# Side-chain requirements of a minibinder against the thioesterase FadM

A protein surface rich in alanine poses a chemical problem: its methyl groups offer little to grip, and its occasional larger or charged side chains each make different demands on a partner. Such a site occurs on the long-chain acyl-CoA thioesterase FadM from Pseudomonadota, here the target of a 93-residue minibinder. All structures and outcomes below are predictions from models, and none has been checked by experiment.

Target sequence: MMPRPGFAFSTAFKVRYAEIDGQRVVFNSRYLEYADVAVTEFWEWTGIADALGDTWREMEFHVRRANVDYLKPLMLGDMVECSVRIERIGGSSLTKRFEIANQQGELCNVIELVSVNVHLPTGRPVPIEGDVRAFLEALMVAQPDRVA

Starting binder sequence: MDEEGLSEEERKAIKELRRLAEEDTEESRKKLKKGLKEALKKFVGMSDEEIEEVLSGGDPFIILRKMAKNRDFNIYLVVHILSVIKIYLRQQQ

Predicted structure:
């Protein structure tokens, strides 16, 4: 994979016919599913679970906000390249950016997701600290700079 | 840094690397590159090829993945090394 400028990681997969809506393009909500697949592979690729074990597995990030820009539709048979980076680490929040391109390298979709680490029984935010924060900071340092 | 579990050897290496990074002269940049290669070999176990890729602006995530496979790794050491690498790379621009 050759990630887009500013990204260290991307994953690729084909659009499936089940993802096509009545207008013969990928249905708008499917882009969030692509982001979810990509972020799952991103975490695996970083090795964070191997490094931190249960400390990582106990994190409960829940999406607080999603901003999605629909720039160019994806069609049946297109190859999706979804690039992922960590954009910002807050006190309890994590902002990720996704850029989704087709096989011609055309930017089709941009997603920013803000997630909050929460304590499930109470719903309260839990600070990102300790080894988890250090690892996430290492990821941010390792990423190429992104030109806005 | 000692509260972060760094060995004396690791702490000394990071201190010297940061000192060299602050100077940002042609001579200090050569010494910094050499010091980074030594640190990456010794503390991370990277090959010469992996080191050259990282120090040429390639994929620094190799460092994280190698350290993640070592159950005794110290993430704070990794953060320090990556931070110095980023300064070094900016100096090459």

The binder initially lays its helices 4 and 5 against the target's helical stretch from D131 to A142, the loop that follows, and a patch around W45. Each step makes a mutation in the incumbent, the best design so far, and is judged against it. Mutated positions always belong to the binder.

## Helix 5 and the target's D145 loop

Step 1 is R90K, in helix 5, where the arginine only grazes target D145. The variant scores level with the incumbent and is not kept. The lysine forms a salt bridge with D145, but a solvent-exposed ion pair may gain little over hydration of the separate charges.

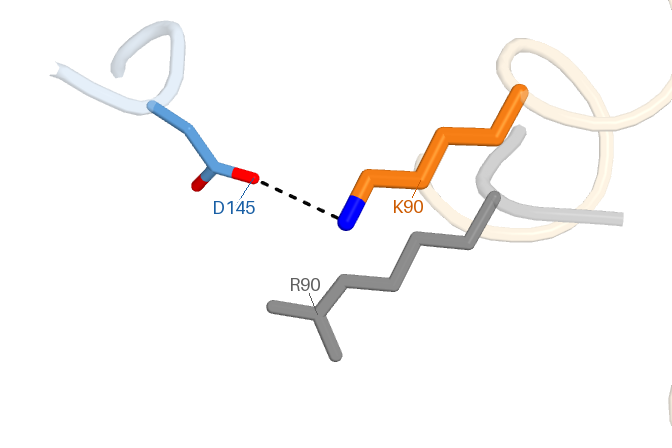
R90K beside target D145, with the old side chain in gray, the new one in orange and the target in blue. Only one of the repeated predictions is pictured each time, with dashes for its possible hydrogen bonds; the text counts only contacts that most of the models share.

Step 2, K86L, replaces a helix 5 lysine that hydrogen-bonds to the backbone of target V141 and Q143, rests against V141 and forms a salt bridge with D145. The variant is far inferior by the score and is discarded. No reliable binding arrangement is predicted, so the leucine's contacts are unknown. Its side chain has neither charge nor hydrogen-bond donors, which suggests that the lysine's polar interactions help hold the binder in place.

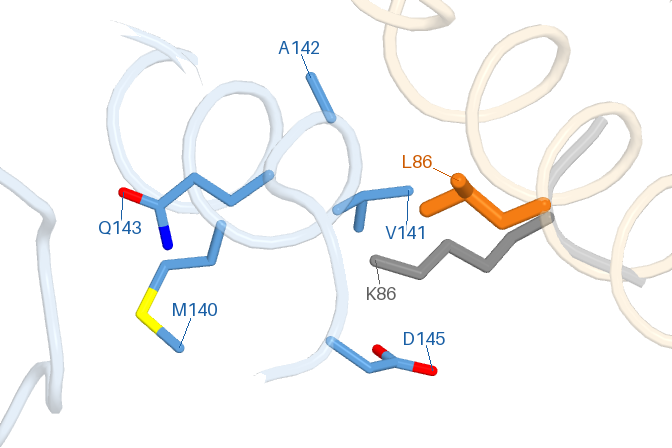
K86L, laid onto the earlier design's pose, with target residues M140 to Q143 and D145.

## Helix 4 and the adjoining loop

In step 3, R71M alters a loop arginine that has no persistent contact with the target. The score is essentially unchanged, and the incumbent stays. Methionine makes no lasting contact either, consistent with a position that contributes little to the interface.

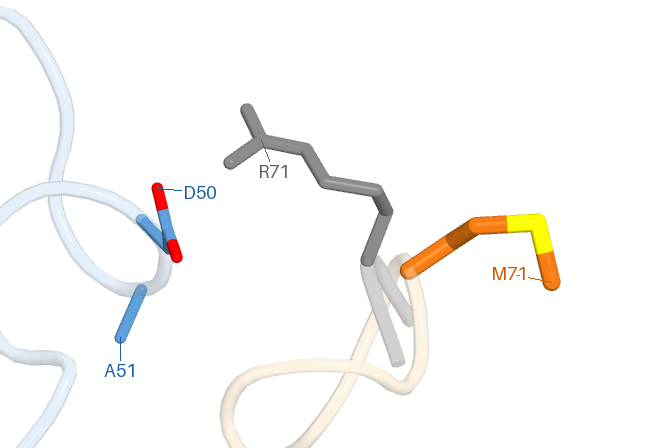
R71M with target D50 and A51.

Step 4 introduces R65K in helix 4, where the arginine lies against target W45. The two designs score about equally, so the arginine remains. Lysine also meets W45, although binder F73 loses target A51 and binder L82 loses target V141. Either long, positively charged side chain can plausibly serve beside the indole ring.

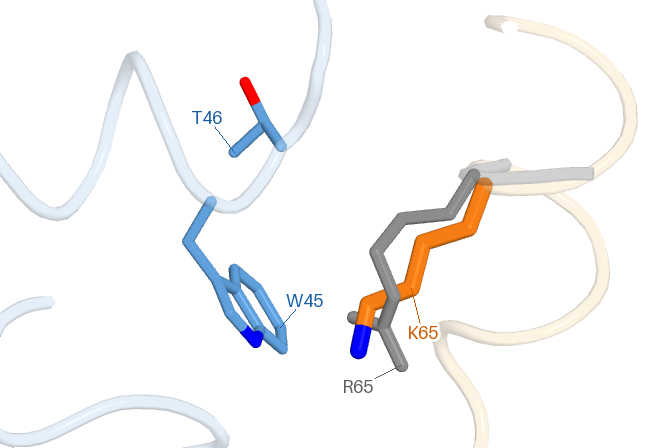
R65K with target W45 and T46.

Step 5 is P60M, at a helix 4 proline in contact with target A142. The variant is predicted to bind much more tightly and becomes the incumbent. Methionine touches the same alanine, so no new partner explains the gain. Its flexible, nonpolar chain may cover A142 better, or removing the proline may relax the local backbone.

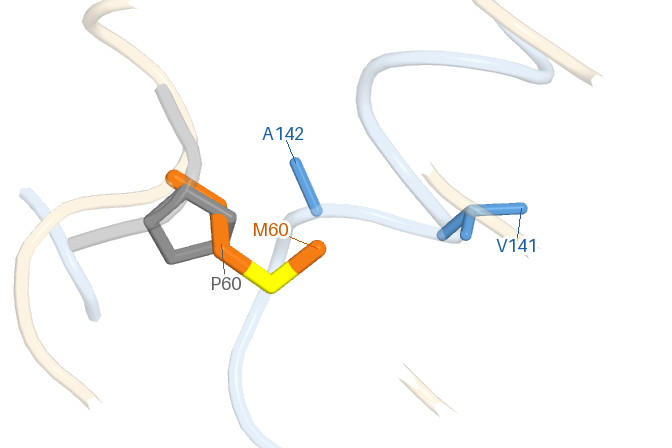
P60M with target V141 and A142.

## Both helices around the target's A142

Step 6, L82Y, changes a helix 5 leucine that sits against target A138, V141 and A142. The variant scores below the incumbent and is dropped. Tyrosine keeps these partners, but binder L64 and V79 both lose target A138, and binder K86 loses its salt bridge to target D145. The larger ring probably disturbs the seating of its neighbors.

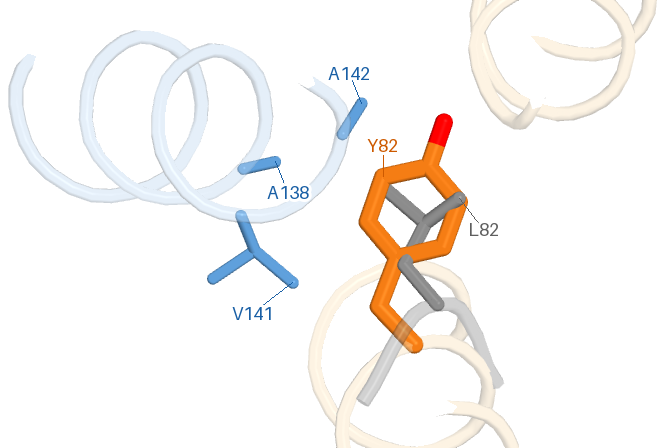
L82Y with target A138, V141 and A142.

Step 7 tests F61H in helix 4, where the phenylalanine reaches target A8, W45, T46, L139, A142 and Q143. The score shows no clear difference, and phenylalanine is retained. Histidine holds on to W45, A142 and Q143 but gives up the others. The contacts do not explain why this loss costs so little here.

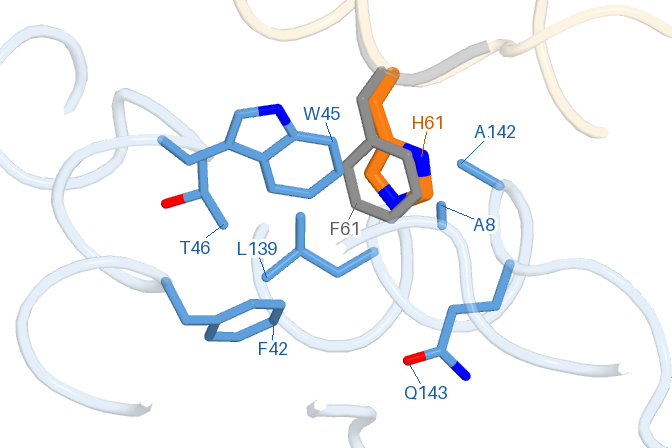
F61H among target A8, F42, W45, T46, L139, A142 and Q143.

In step 8, K86H replaces the lysine that bonds to the backbone of target V141 and Q143 and pairs with D145. Predicted binding is much weaker, and the mutation is rejected. Histidine merely brushes V141 and D145. Shorter and mostly uncharged at neutral pH, it fares badly as leucine does, suggesting that this site needs reach and positive charge, beyond polarity alone.

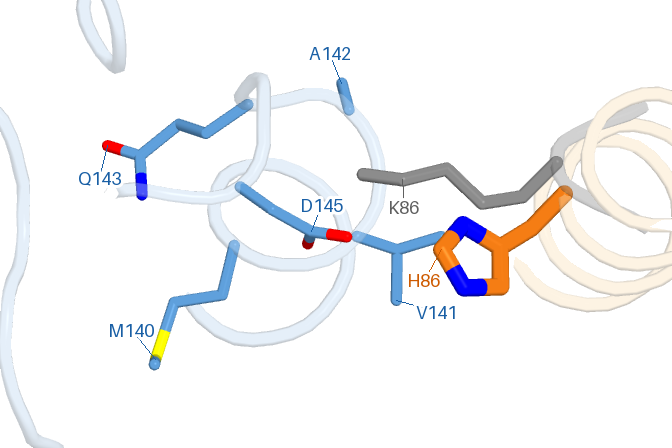
K86H with target residues M140 to Q143 and D145.

## Contacts along the target's A134 helix and at W45

Step 9, Y76A, removes a helix 5 aromatic ring that rests on target A134. The variant is inferior by the score, so tyrosine stays. Alanine makes no lasting contact with the target, presumably because a methyl group cannot span the gap to another small side chain.

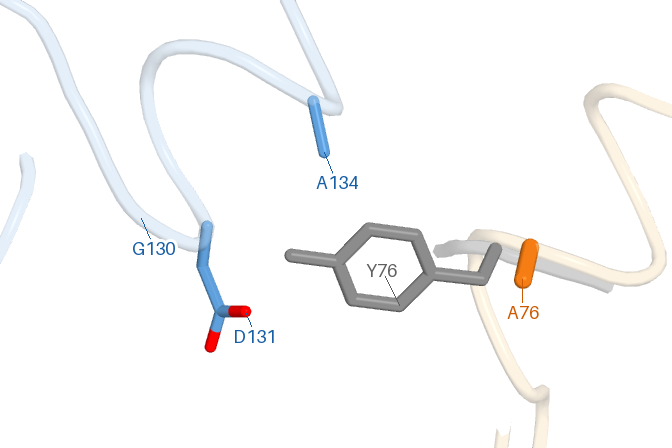
Y76A with target G130, D131 and A134.

Step 10 is L82I, at the leucine covering target A138, V141 and A142. It scores below the incumbent and is set aside. Isoleucine keeps V141 and A142 but loses A138. Because the two residues are isomers, the likely cause is shape: branching next to the backbone places the bulk differently and is also less favorable in a helix.

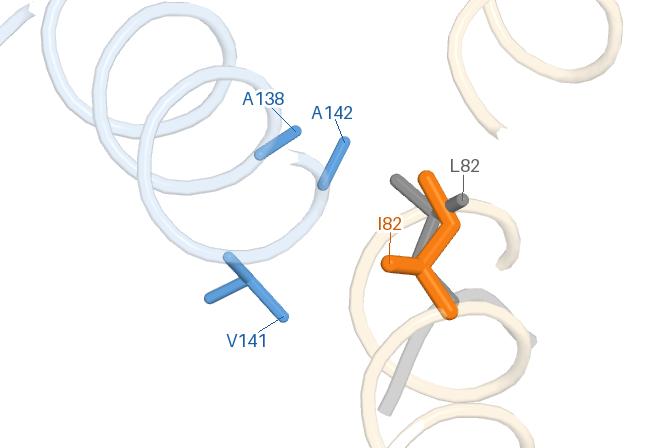
L82I with target A138, V141 and A142.

Step 11 applies R65K to the design carrying M60, in which the arginine contacts target W45 and T46. Again the score hardly moves, and the incumbent stands. Lysine now only skims W45, while binder A68 and F73 both lose target A51. These contacts apparently carry little weight in this design.

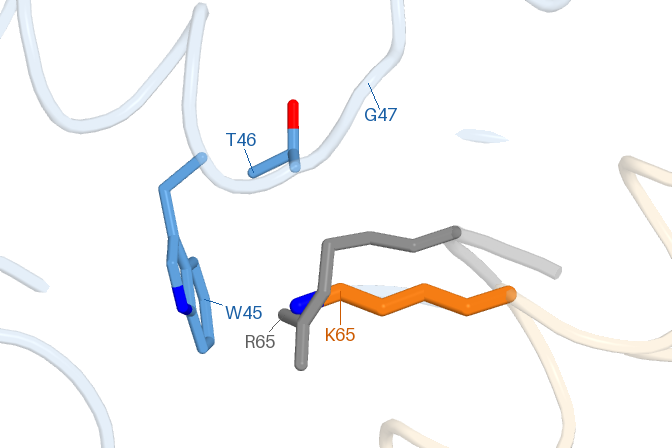
R65K with target W45, T46 and G47.

Step 12, L82Q, again replaces the leucine facing target A138, V141 and A142. The variant is predicted to bind more weakly and is not adopted. Glutamine reaches A138 and V141 but not A142, and binder V79 loses target A138. An amide is probably a poor match for these nonpolar groups. With tyrosine and isoleucine also inferior, the position seems to select for both leucine's shape and its hydrophobicity.

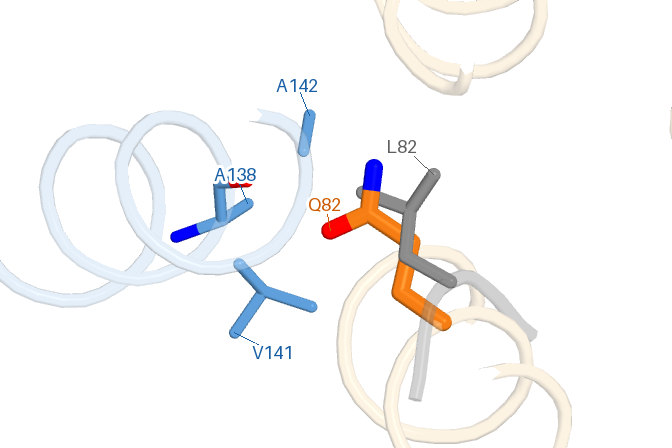
L82Q with target A138, V141 and A142.

## Helix 4 between the target's A51 and L139

Step 13 makes A68L in helix 4, where the alanine touches target A51. This design scores above the incumbent and replaces it. Leucine keeps A51 and also reaches target F135, plausibly filling a nonpolar space that alanine leaves open. The gain comes even though binder L64 loses target A138 and L139, and binder F73 loses target A51.

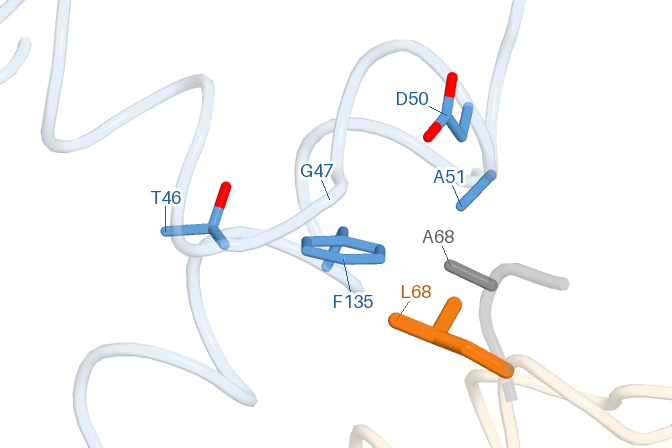
A68L with target T46, G47, D50, A51 and F135.

In step 14, F61H is made in the design carrying L68, whose phenylalanine contacts target A8, W45, L139, A142 and Q143. The variant scores far below the incumbent and is discarded. Histidine again keeps only W45, A142 and Q143. Elsewhere, binder L64 regains target L139, while binder L68 loses target A51. The same mutation is neutral in step 7, so its cost appears to depend on context. Perhaps the fit adopted with L68 relies more heavily on the phenyl ring.

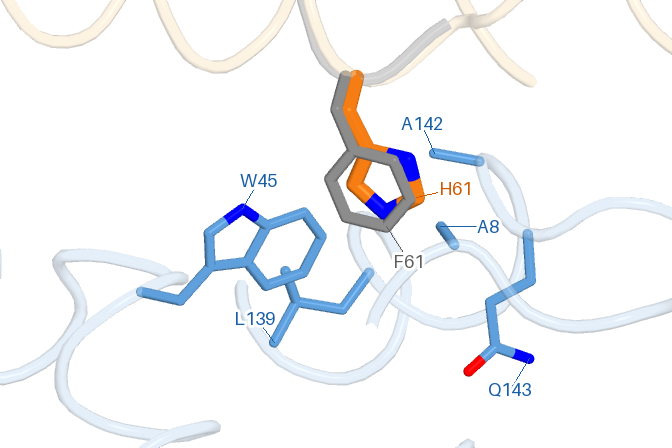
F61H among target A8, W45, L139, A142 and Q143.

Step 15, F61Y, adds a hydroxyl to the ring that lies among target A8, W45, L139, A142 and Q143. The result is inferior by the score, and phenylalanine stays. Tyrosine preserves all these contacts and adds a hydrogen bond to the backbone of target L139. That bond may fail to repay the cost of stripping water from the hydroxyl in a largely nonpolar pocket.

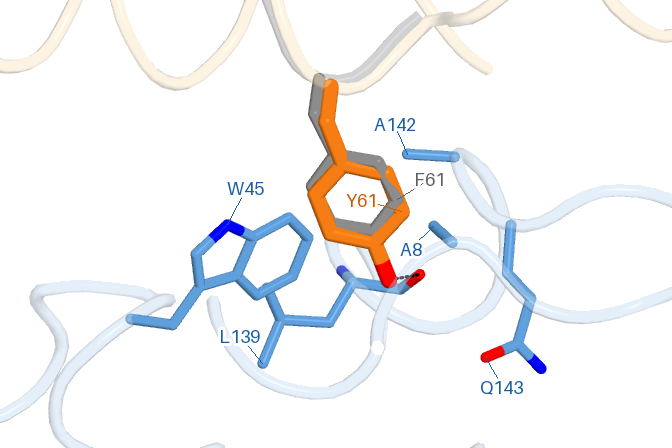
F61Y among target A8, W45, L139, A142 and Q143.

## Helix 5 and its preceding loop

Step 16 is Y76H, at a tyrosine that now hydrogen-bonds to target D131 as well as resting on A134. The variant scores below the incumbent and is dropped. Histidine makes both interactions too, so the contacts leave the decline unexplained. Taken with the alanine variant, it suggests that the larger tyrosine ring covers this surface better.

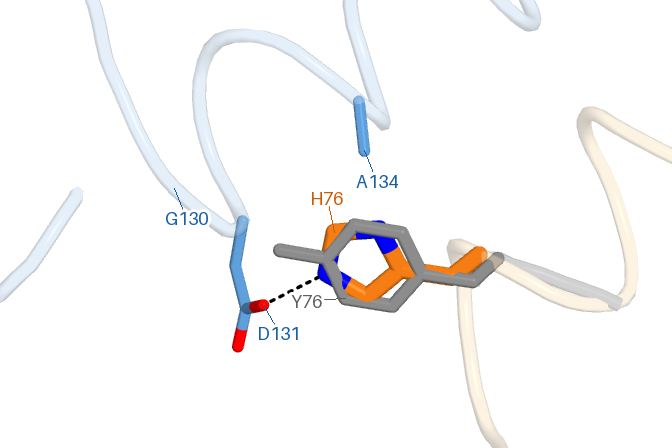
Y76H with target G130, D131 and A134.

Step 17, V79Q, changes a helix 5 valine seated on target A134 and A138. Weaker binding is predicted, and valine is retained. Glutamine hydrogen-bonds to target E137 but gives up both alanines, and binder L68 loses target F135. The polar contact seems a poor exchange for close nonpolar packing.

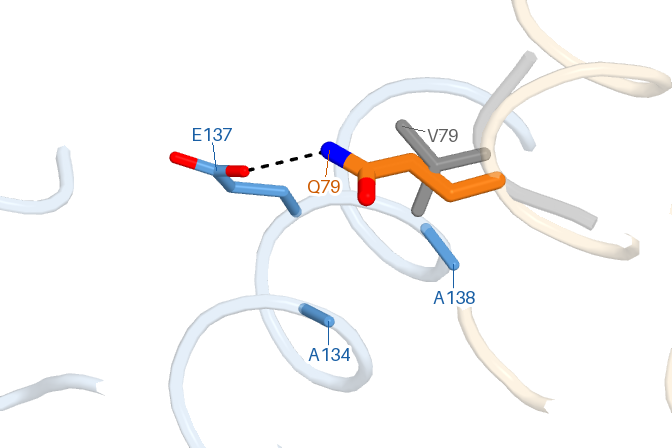
V79Q with target A134, E137 and A138.

Step 18, D72K, reverses the charge of a loop aspartate that has no stable contact with the target. The variant falls far below the incumbent in score and is rejected. Lysine makes no stable contact either, so direct interactions cannot account for the result. The aspartate may support the loop between the two binding helices, or its charge may matter at longer range.

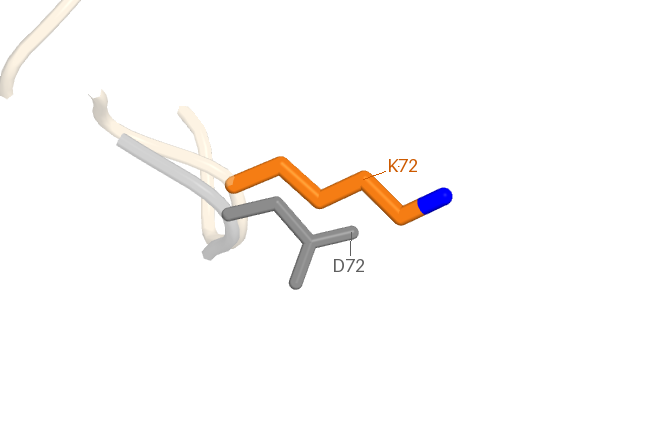
D72K, with no target residue close enough to be drawn.

## The resulting interface

The best design overall is the starting binder with P60M/A68L. It scores far above the start, and its interface is predicted with confidence.

Final binder sequence: MDEEGLSEEERKAIKELRRLAEEDTEESRKKLKKGLKEALKKFVGMSDEEIEEVLSGGDMFIILRKMLKNRDFNIYLVVHILSVIKIYLRQQQ

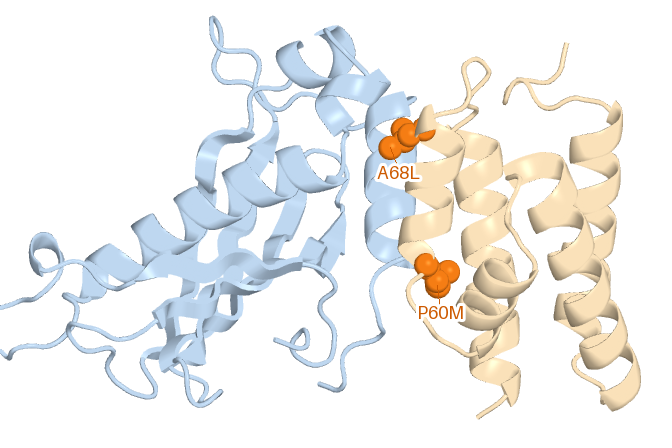
The final complex, with the target in pale blue, the binder in pale orange and the side chains that differ from the start as orange spheres.

The predictions favor a well-fitted nonpolar face with a polar anchor at its edge. On binder helix 4, they favor methionine over proline at 60 against target A142, phenylalanine at 61 between target W45 and L139, and leucine at 68 bridging target A51 and F135. On binder helix 5, tyrosine at 76, valine at 79 and leucine at 82 cover the target's A134, A138 and V141, with the tyrosine also bonding to D131. Binder L64 and I75 contact target F135 but remain untested. The anchor is binder K86, whose long, charged side chain engages the target's backbone at V141 and Q143 and the carboxylate of D145.

Binder positions 65 and 90 accept either arginine or lysine, and 71 accepts methionine. The predictions argue against leucine or histidine at 86, smaller residues at 76, and added bulk or altered branching at 82. They also disfavor polar groups at 61, 79 and 82 in the designs described, apart from histidine at 61 before L68 is present, and a new hydrogen bond does not rescue such changes. Finally, they favor keeping aspartate over lysine at binder position 72, even though it makes no steady contact with the target.